# An antibody Fv against a fibrinogen C-terminal domain

The target, a fibrinogen C-terminal domain-containing protein from Neoheterodontei: MTTDGGGWTVFQRRVNGSVDFYQVFSSYEHGFGSVRGEFWLGLKYIYAMTFNVQSELRIDLMAADGTMAYEVFPNFNLSASPSYTLHADSGHGTAGDSLQDSRGYPFSTYDREVNGFLCAKHDHGGWWYNGCTYANLNGQYQTPGTEIGIDSYGIYYSSFLQTNQALKETKLMFRRI

The starting Fv: VH: DVQLQESGPSLVKPSQTLSLTCSVTGDSISRKPWSWIRKFPGNRLEYMGYVFTPENIGYNPSLKSRISITRDTSKNQYYLDLNSVTTEDTATYYCANAQLRYWGQGTLVTVSA VL: DIVLTQSPATLSVTPGNSVSLSCRASQSISNYLHWYQQKSHESPRLLIKYASTLMSGIPSRFSGSGSGTDFTLSINSVETEDFGMYFCQQALQQPFTFGGGTKLEIK

The predicted pose of the binder on its target:
């Protein structure tokens, strides 16, 4: 990836809903989808590639109307299996920091809830749910602009444009610093 | 910062319904679970349950037939109703966030004739 | 329900000495255990999350260790403000459960 000086490894992409992200833990661990379209790289690979190296996380977002935003989080890494706990410092950019409840918490999927509230079942994804999340980038892909209701299982990022509307595109990536 | 405050009666008669309100400031209740906990005389803590959405509410099985936890997102409040109380329900009742980091001050509810 | 057994029930200590409080789970809970302090007429205060992670604002004399079924809260050089009740809580599954508590009191 050449964005902002290049060297990015993309580990998640959402563009059209072609891939179901309501997956079991083993799928999130090993990866799924197609790197040419929608995909999740795999927690074990993200862990291995960030182990003992200083990395930063970047989130790119696109709203239904084409408005774009980004956020960069320094000191990105994961804990080892089985928790894959998210580590990152506070974000900087135009999207705002919506990882404040996920930072320092383990990864959950619908078959392995380690958040105590069935967050993965409710939000229809896999994420570092706490009680539960401000960002649901692995949620159910809905028509862009669809209102995210109380059920909250669509793709959203709460600090971006104060939107209750499903996002059109997401991309998660990291690079070594 | 998240702040929680319990309110409601301090005295309830046996067989009646205990009803409490938790008012939340500093965060919206609409997309997160919110909890009720009680502490009995003798320092025993019991997690009572949580409300997330109408379709995602969790109750301690020990209370399931008597407990209802509801919310009003327009007021940023959530509620505890405990039916058919007895003197064994005398406790300090706390509201707290999902991960039990932020707690209200607690309110003592005494059940007596 | 996952049962948490705390020991001892009461621990008498002279300020300046170090103590350890035990919490044992009836089944493995990995590291999904939290520690709370509760002083008289106050609500519980979260000290340590996930067995060993010290919460912001908690003095460094507090530490936690353990995984699986056996967990320890340690206080190095107890201070007078540390006296009160200490509870462990499992955060693995609903319903969340608490230990019976350890009362830390002045000797």
């Amino acid at each position: 990836m050449t964005t902002d000086g290049g060297g990015w490894t993309v580990f998640q992409r959402r563009v059209n809903g072609s891939v179901d992200f309501y997956q079991v833990f083993s799928s999130y661990e090993h990866g799924f989808g197609s790197v040419r379209g929608e995909f999740w790289l795999g927690l074990k690979y993200i862990y291995a590639m960030t182990f003992n190296v200083q990395s930063e996380l970047r989130i790119d977002l696109m709203a239904a109307d084409g408005t774009m935003a980004y956020e960069v989080f320094p000191n990105f890494n994961l804990s080892a299996s089985p928790s894959y706990t998210l580590h990152a410092d506070s974000g900087h950019g135009t999207a705002g920091d919506s990882l404040q409840d996920s930072r320092g918490y383990p990864f959950s999927t619908y078959d392995r809830e380690v958040n105590g509230f069935l967050c993965a079942k409710h939000d229809h994804g896999g994420w570092w749910y706490n009680g539960c999340t401000y960002a649901n980038l692995n949620g159910q892909y809905q028509t862009p602009g669809t209102e995210i209701g109380i059920d909250s299982y669509g793709i959203y990022y709460s600090s971006f444009l104060q939107t209750n509307q499903a996002l059109k595109e997401t991309k998660l990536m990291f690079r070594r610093i | 910062d998240v702040q929680l405050q319990e309110s409601g009666p301090s005295l309830v008669k046996p067989s009646q319904t205990l009803s409490l309100t938790c008012s939340v400031t500093g965060d919206s209740i609409s997309r997160k679970p919110w909890s009720w906990i009680r502490k009995f005389p003798g320092n025993r803590l019991e997690y009572m349950g949580y409300v997330f959405t109408p379709e995602n509410i969790g109750y301690n099985p020990s209370l399931k037939s008597r407990i209802s936890i509801t919310r009003d997102t327009s007021k940023n409040q959530y509620y505890l109703d405990l039916n058919s109380v007895t003197t064994e329900d005398t406790a300090t009742y706390y509201c707290a966030n999902a991960q039990l980091r932020y707690w209200g001050q607690g309110t003592l509810v005494t059940v007596s004739a | 329900d996952i049962v948490l057994t705390q020991s001892p029930a009461t621990l008498s200590v002279t300020p300046g000495n170090s103590v350890s409080l035990s919490c044992r789970a009836s089944q493995s809970i990995s590291n999904y255990l939290h520690w709370y302090q509760q002083k008289s007429h106050e609500s519980p205060r979260l000290l340590i999350k996930y067995a060993s992670t010290l919460m912001s604002g908690i003095p460094s004399r507090f530490s936690g260790s353990g995984s699986g079924t056996d967990f320890t809260l340690s206080i190095n050089s107890v201070e007078t403000e540390d006296f009160g009740m200490y509870f462990c809580q499992q955060a693995l599954q609903q319903p969340f459960t608490f230990g019976g508590g350890t009362k830390l009191e002045i000797k």

Binder residues carry HC (heavy chain) or LC (light chain), and unprefixed residues belong to the target. Numbering runs sequentially along each chain. All structures and binding effects here are computed, and none has been measured.

The site is mostly loops, with a helical stretch at His122 and Asp123. In the starting model, both chains gather around Phe117. CDR-H1 lies along Gly131, Cys132 and Tyr134, CDR-H2 meets His122, and the light chain covers Tyr105, Pro106 and Val114. Each variant is compared with the parent sequence, meaning the best design up to that point.

## The His122 helix and neighbouring loops

HC Phe52Gly/LC Phe96Leu is expected to reduce affinity. Glycine in CDR-H2 gives up the ring's contact with His122 and Cys132. In CDR-L3, leucine only grazes Phe117, where phenylalanine covered both it and Gly116. Either loss of packing could be responsible, and the starting sequence stays.

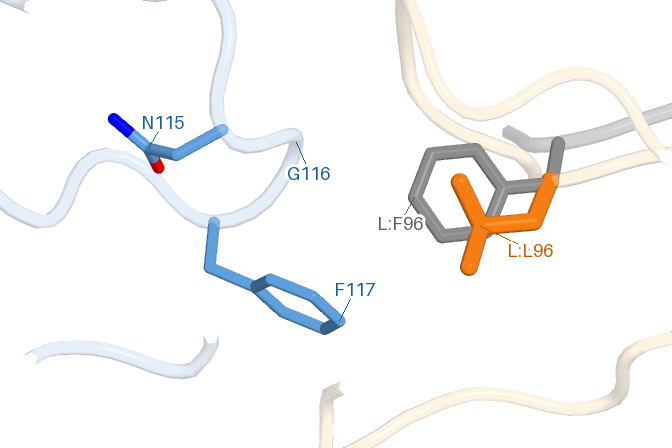
LC Phe96Leu beside Asn115, Gly116 and Phe117, with the old side chain gray, the new one orange and target residues blue. The close-ups each come from a single predicted structure, whose polar contacts are dashed; the description keeps to bonds found in a majority of the models.

With HC Asp27Asn/Thr53Ser, predicted binding is stronger. HC Asn27 in CDR-H1 keeps the hydrogen bond to Tyr134, so that bond needs no negative charge. HC Ser53 rests against Asp151, whereas threonine met His122, and HC Lys32 gains a hydrogen bond to the Gly131 backbone. Shedding a charge near an acidic surface may help, but the two effects cannot be separated. Both substitutions enter the parent sequence.

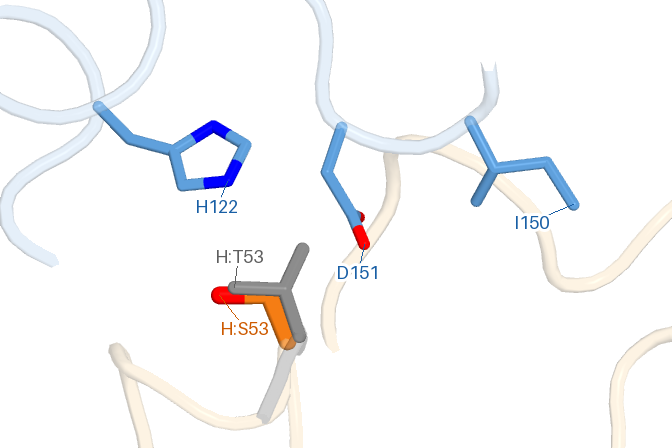
HC Thr53Ser with His122, Ile150 and Asp151.

HC Arg31Ser weakens predicted binding. In the parent sequence, this CDR-H1 arginine hydrogen-bonds to the Ile148 backbone and leans on Tyr156. Serine, apparently too short, makes no lasting contact, and the bond from HC Lys32 to Gly131 also disappears. Arginine is retained.

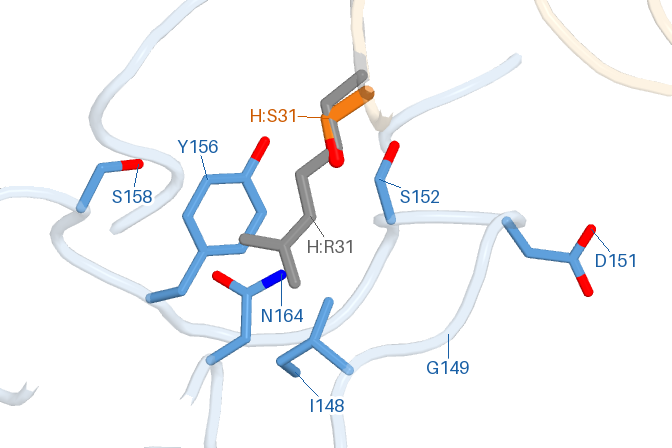
HC Arg31Ser near Ile148, Gly149, Tyr156 and Asn164.

HC Phe52Lys is expected to enhance affinity. Lysine still lies against Cys132 but trades the ring's His122 contact for a salt bridge with Asp123. HC Asn56 now meets His122 and HC Lys32 bonds to the Asn130 backbone, although HC Ala98 loses Gly131. Lysine probably suits this spot because its aliphatic stem supplies packing while its charged tip reaches the acid. It is carried forward.

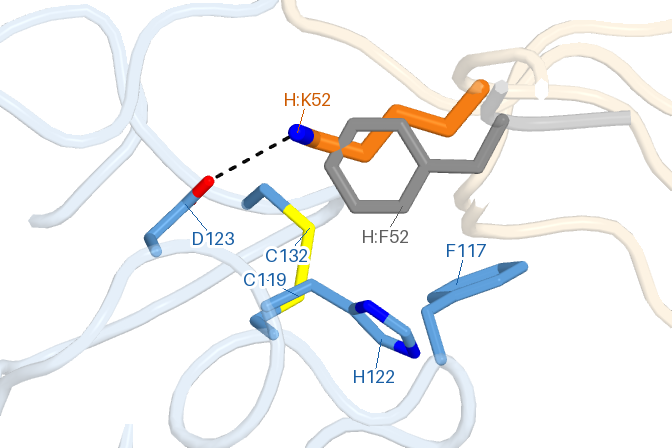
HC Phe52Lys among His122, Asp123 and Cys132.

Predicted binding is also stronger for HC Pro33Ala/LC Tyr50Phe. Unlike proline, alanine has a backbone NH, a likely source of the new main-chain hydrogen bond between HC Ala33 and Gly131. It keeps contact with Phe117 and Gly131 while losing Cys132. In CDR-L2, LC Phe50 covers Pro106 as well as Tyr105. HC Arg31 gains a bond to the Gly149 backbone and HC Ala98 regains Gly131, while HC Lys32 loses its Gly131 bond. The pair joins the parent sequence, with individual contributions unresolved.

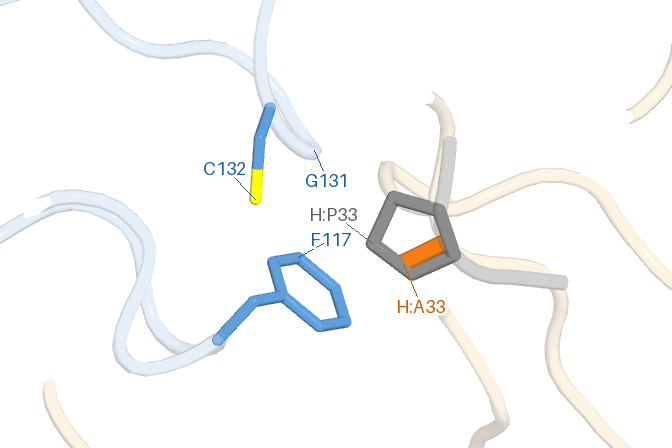
HC Pro33Ala beside Phe117, Gly131 and Cys132.

## The Phe117 backbone and the acidic residues

HC Asn56Lys makes predicted binding much weaker. The CDR-H2 asparagine hydrogen-bonds to the Phe117 backbone, whereas the longer lysine bonds to the backbones of His122 and Asp151. HC Tyr50 also loses its Phe117 backbone bond, and contacts with Ile150 and Gly131 lapse. Even with a further bond from HC Gln99 to Asn115, the new contacts seem a poor exchange for the hold on Phe117. Asparagine stays.

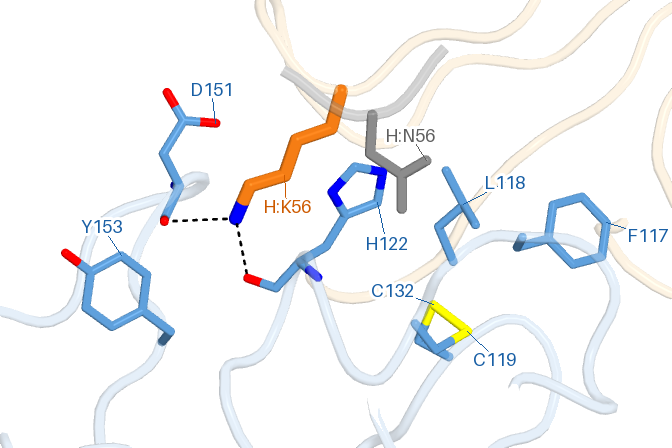
HC Asn56Lys with Phe117, His122 and Asp151.

HC Ala33Asn/Asn56Gln is expected to reduce affinity sharply. HC Asn33 preserves alanine's contacts and adds a bond to the Gly131 backbone. HC Gln56, however, bonds to His122 instead of Phe117, and HC Tyr50 again loses its backbone bond. HC Lys52 leaves Cys132, and HC Glu55 loses its His122 bond and sits near the like charge of Asp151. A disturbed CDR-H2 is a plausible cause, though position 33 may contribute. Neither substitution is kept.

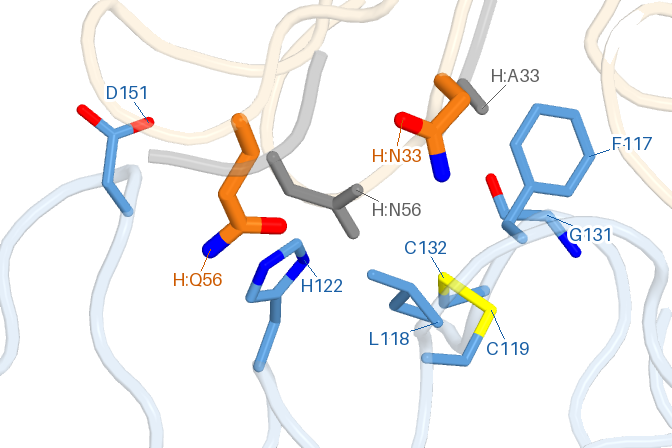
HC Ala33Asn/Asn56Gln with Phe117, His122, Gly131 and Asp151.

For HC Lys32Gln/Lys52Phe, predicted binding is far weaker. HC Gln32 keeps only the Tyr134 contact, giving up the Asp101 salt bridge, the Asn130 backbone bond and packing against Gly131. HC Phe52 returns to His122 and Cys132 without the Asp123 salt bridge, and the HC Tyr50 bond to Phe117 is lost. Phenylalanine was already the less favored residue at 52, so the separate cost at 32 is unknown. Both lysines remain.

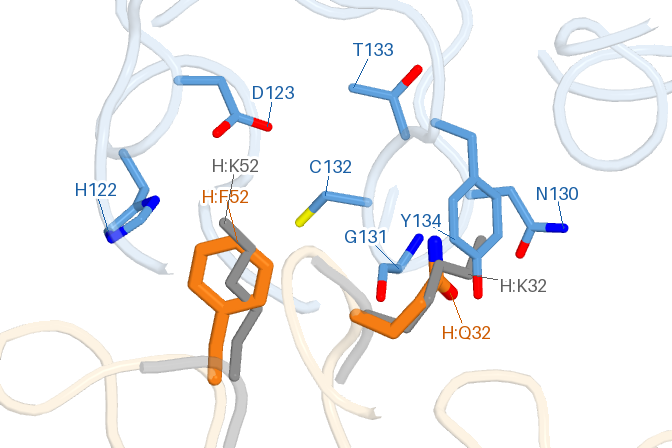
HC Lys32Gln/Lys52Phe with His122, Asp123, Asn130 and Tyr134.

## Asn130 and the surroundings of Phe117

HC Gln99His leaves predicted binding essentially unchanged. The CDR-H3 glutamine touches Tyr105 and hydrogen-bonds to Asn130. Histidine spreads across Tyr105, Asn115, Phe117 and Asn130 and bonds to the Asn115 backbone instead, while HC Glu55 loses its His122 bond. Gains and losses appear to cancel, and the parent sequence keeps glutamine.

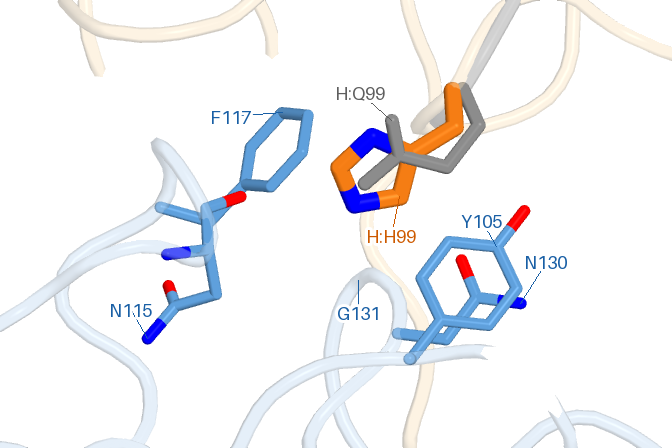
HC Gln99His among Tyr105, Asn115, Phe117 and Asn130.

HC Ser35Lys/LC Phe96Tyr is expected to reduce affinity greatly. In the parent sequence, HC Ser35 just brushes Phe117, and LC Phe96 lies against Gly116 and Phe117. The variant cannot be placed reliably on the target, so its contacts offer no explanation. Added bulk and polarity beside Phe117 may be hard to accommodate. It is set aside.

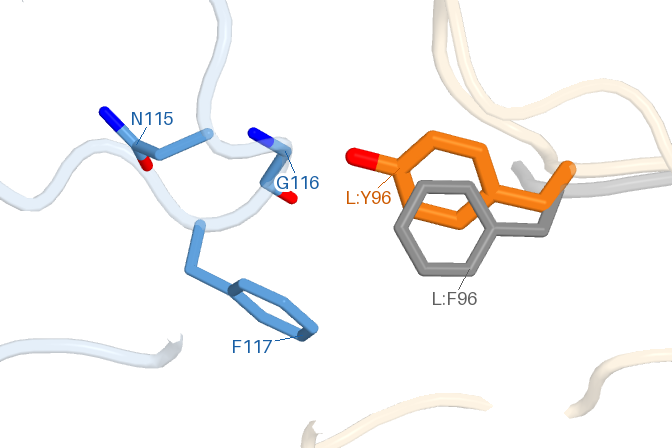
LC Phe96Tyr, overlaid on the parent sequence's pose, with Asn115, Gly116 and Phe117.

Predicted binding is much weaker with HC Asn27Leu/Asn56Gly. Leucine cannot hydrogen-bond to Tyr134 and hardly reaches it. Glycine loses the Phe117 backbone bond and most of the His122 contact, and the HC Glu55 bond to His122 goes too. The result fits the earlier changes at 56, but either substitution could matter. Both asparagines stay.

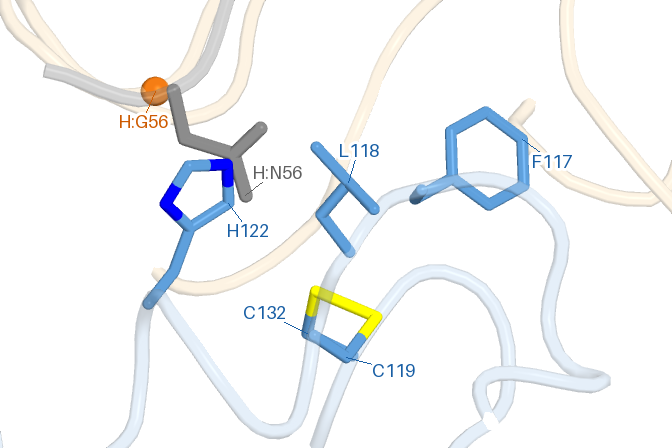
HC Asn56Gly near Phe117, Leu118 and His122.

HC Tyr50Asn, in CDR-H2, is expected to lower affinity substantially. Asparagine still touches Phe117 but no longer bonds to its backbone. Tyrosine is retained, and its advantage probably lies in offering a broad ring together with a hydroxyl that reaches the main chain.

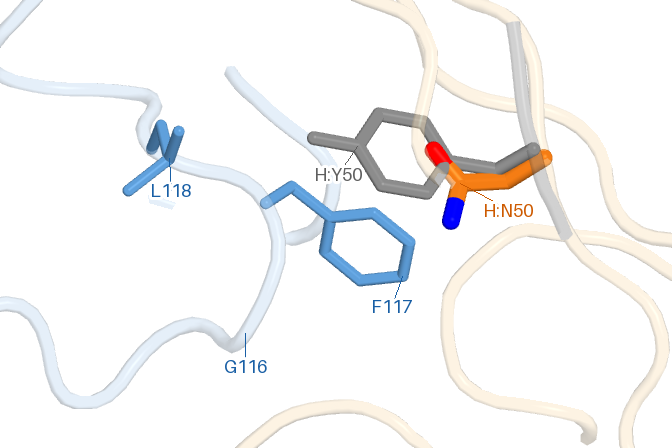
HC Tyr50Asn beside Gly116, Phe117 and Leu118.

## Ile150, Gly116 and Asp123

HC Ser30Asn/Ser53Arg gives weaker predicted binding. HC Asn30 in CDR-H1 keeps serine's Ile150 contact. HC Arg53 stays against Asp151, bonds to its backbone and forms a salt bridge with Asp123. Meanwhile, HC Ala33 loses packing against Gly131, HC Tyr50 its Phe117 bond and HC Glu55 its His122 bond. These losses may outweigh a bridge to an acid that HC Lys52 already engages. The serines remain.

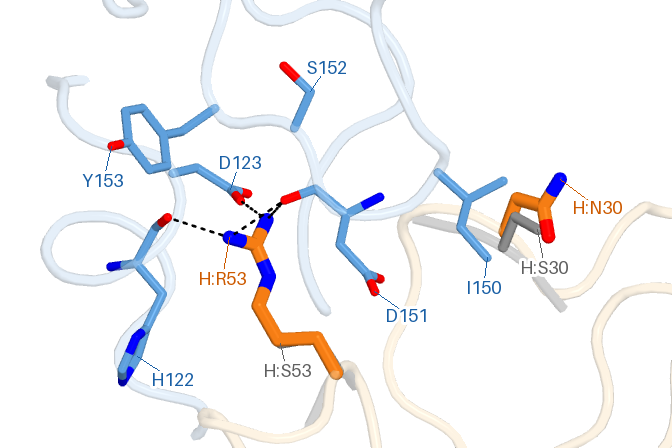
HC Ser30Asn/Ser53Arg with Asp123, Ile150 and Asp151.

HC Ser30Met/LC Gln94Leu is expected to reduce affinity. Methionine leaves Ile150 and only skims Tyr134 and Asn164, while leucine in CDR-L3 cannot reproduce glutamine's bond to the Gly116 backbone. HC Pro54 picks up Ile150, but the framework loses both the HC Arg71 salt bridge with Asp151 and the HC Thr73 contact with Ile150. Both hydrophobic replacements seem to give up more than they add, and neither is adopted.

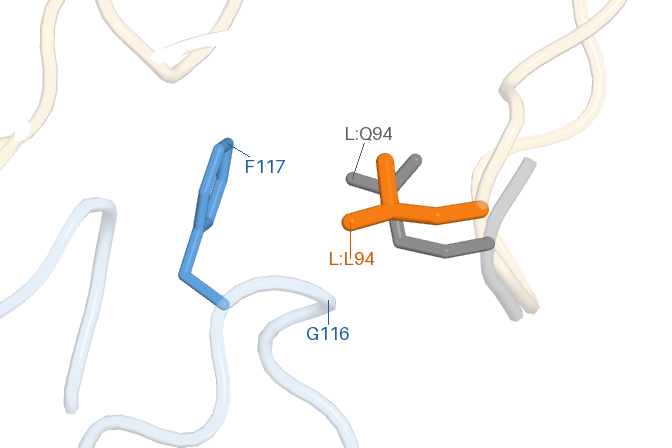
LC Gln94Leu beside Gly116 and Phe117.

With HC Lys52Tyr/LC Phe50Tyr, predicted binding is far weaker. HC Tyr52 lies against His122, Asp123 and Cys132, but offers Asp123 a neutral hydrogen bond in place of the salt bridge. LC Tyr50 keeps Tyr105 and loses Pro106. HC Ser53 leaves Asp151, HC Ala33 loses packing against Gly131, and LC Gln94 touches Gly116 without bonding to it. The outcome is consistent with a preference for charge at HC 52, though the light-chain change may share the cost. The parent sequence stands.

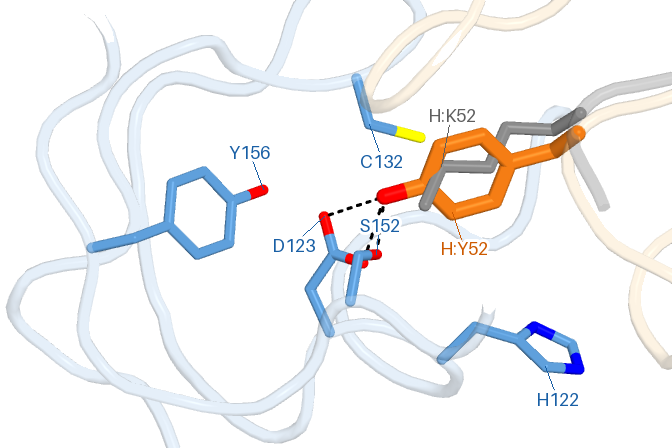
HC Lys52Tyr with His122, Asp123 and Cys132.

## The interface as a whole

The best design carries HC Asp27Asn/Pro33Ala/Phe52Lys/Thr53Ser and LC Tyr50Phe. Its modelled interface is confident, and predicted binding is much stronger than for the starting Fv.

Final sequence: VH: DVQLQESGPSLVKPSQTLSLTCSVTGNSISRKAWSWIRKFPGNRLEYMGYVKSPENIGYNPSLKSRISITRDTSKNQYYLDLNSVTTEDTATYYCANAQLRYWGQGTLVTVSA VL: DIVLTQSPATLSVTPGNSVSLSCRASQSISNYLHWYQQKSHESPRLLIKFASTLMSGIPSRFSGSGSGTDFTLSINSVETEDFGMYFCQQALQQPFTFGGGTKLEIK

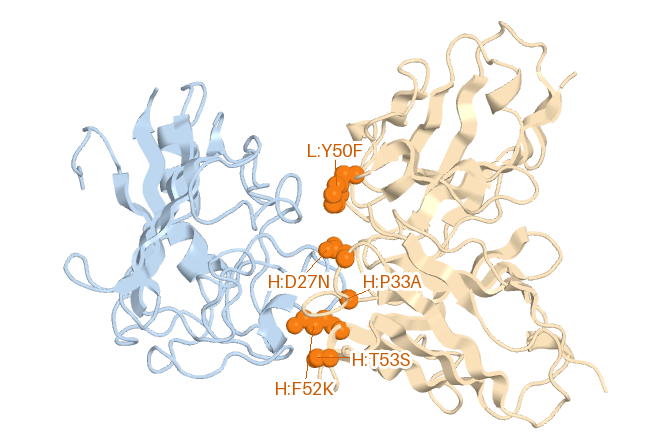
The final complex, with the target pale blue, the binder pale orange and side chains that differ from the start as orange spheres.

The predictions favor a binder that holds both the side chain and the backbone of Phe117, using the ring and hydroxyl of HC Tyr50 and the short amide of HC Asn56. They also favor HC Lys52 facing Asp123 and the long reach of HC Arg31 toward Gly149 and Tyr156. Single substitutions support each of these, and show that HC 99 accepts glutamine or histidine.

Evidence from paired substitutions is less direct. It points to lysine at HC 32 for Asp101, alanine at HC 33 against Gly131, a hydrogen-bonding residue at HC 27, and small serines at HC 30 and 53. On the light chain, it points to phenylalanine at 50 and 96 and glutamine at 94.

The changes to avoid are lengthening or removing the HC 56 side chain, shortening HC 31 or 50, removing the charge at HC 52 and, more tentatively, crowding Phe117. In these models, a new hydrogen bond or salt bridge does not pay when it comes at the expense of the bonds to the Phe117 backbone.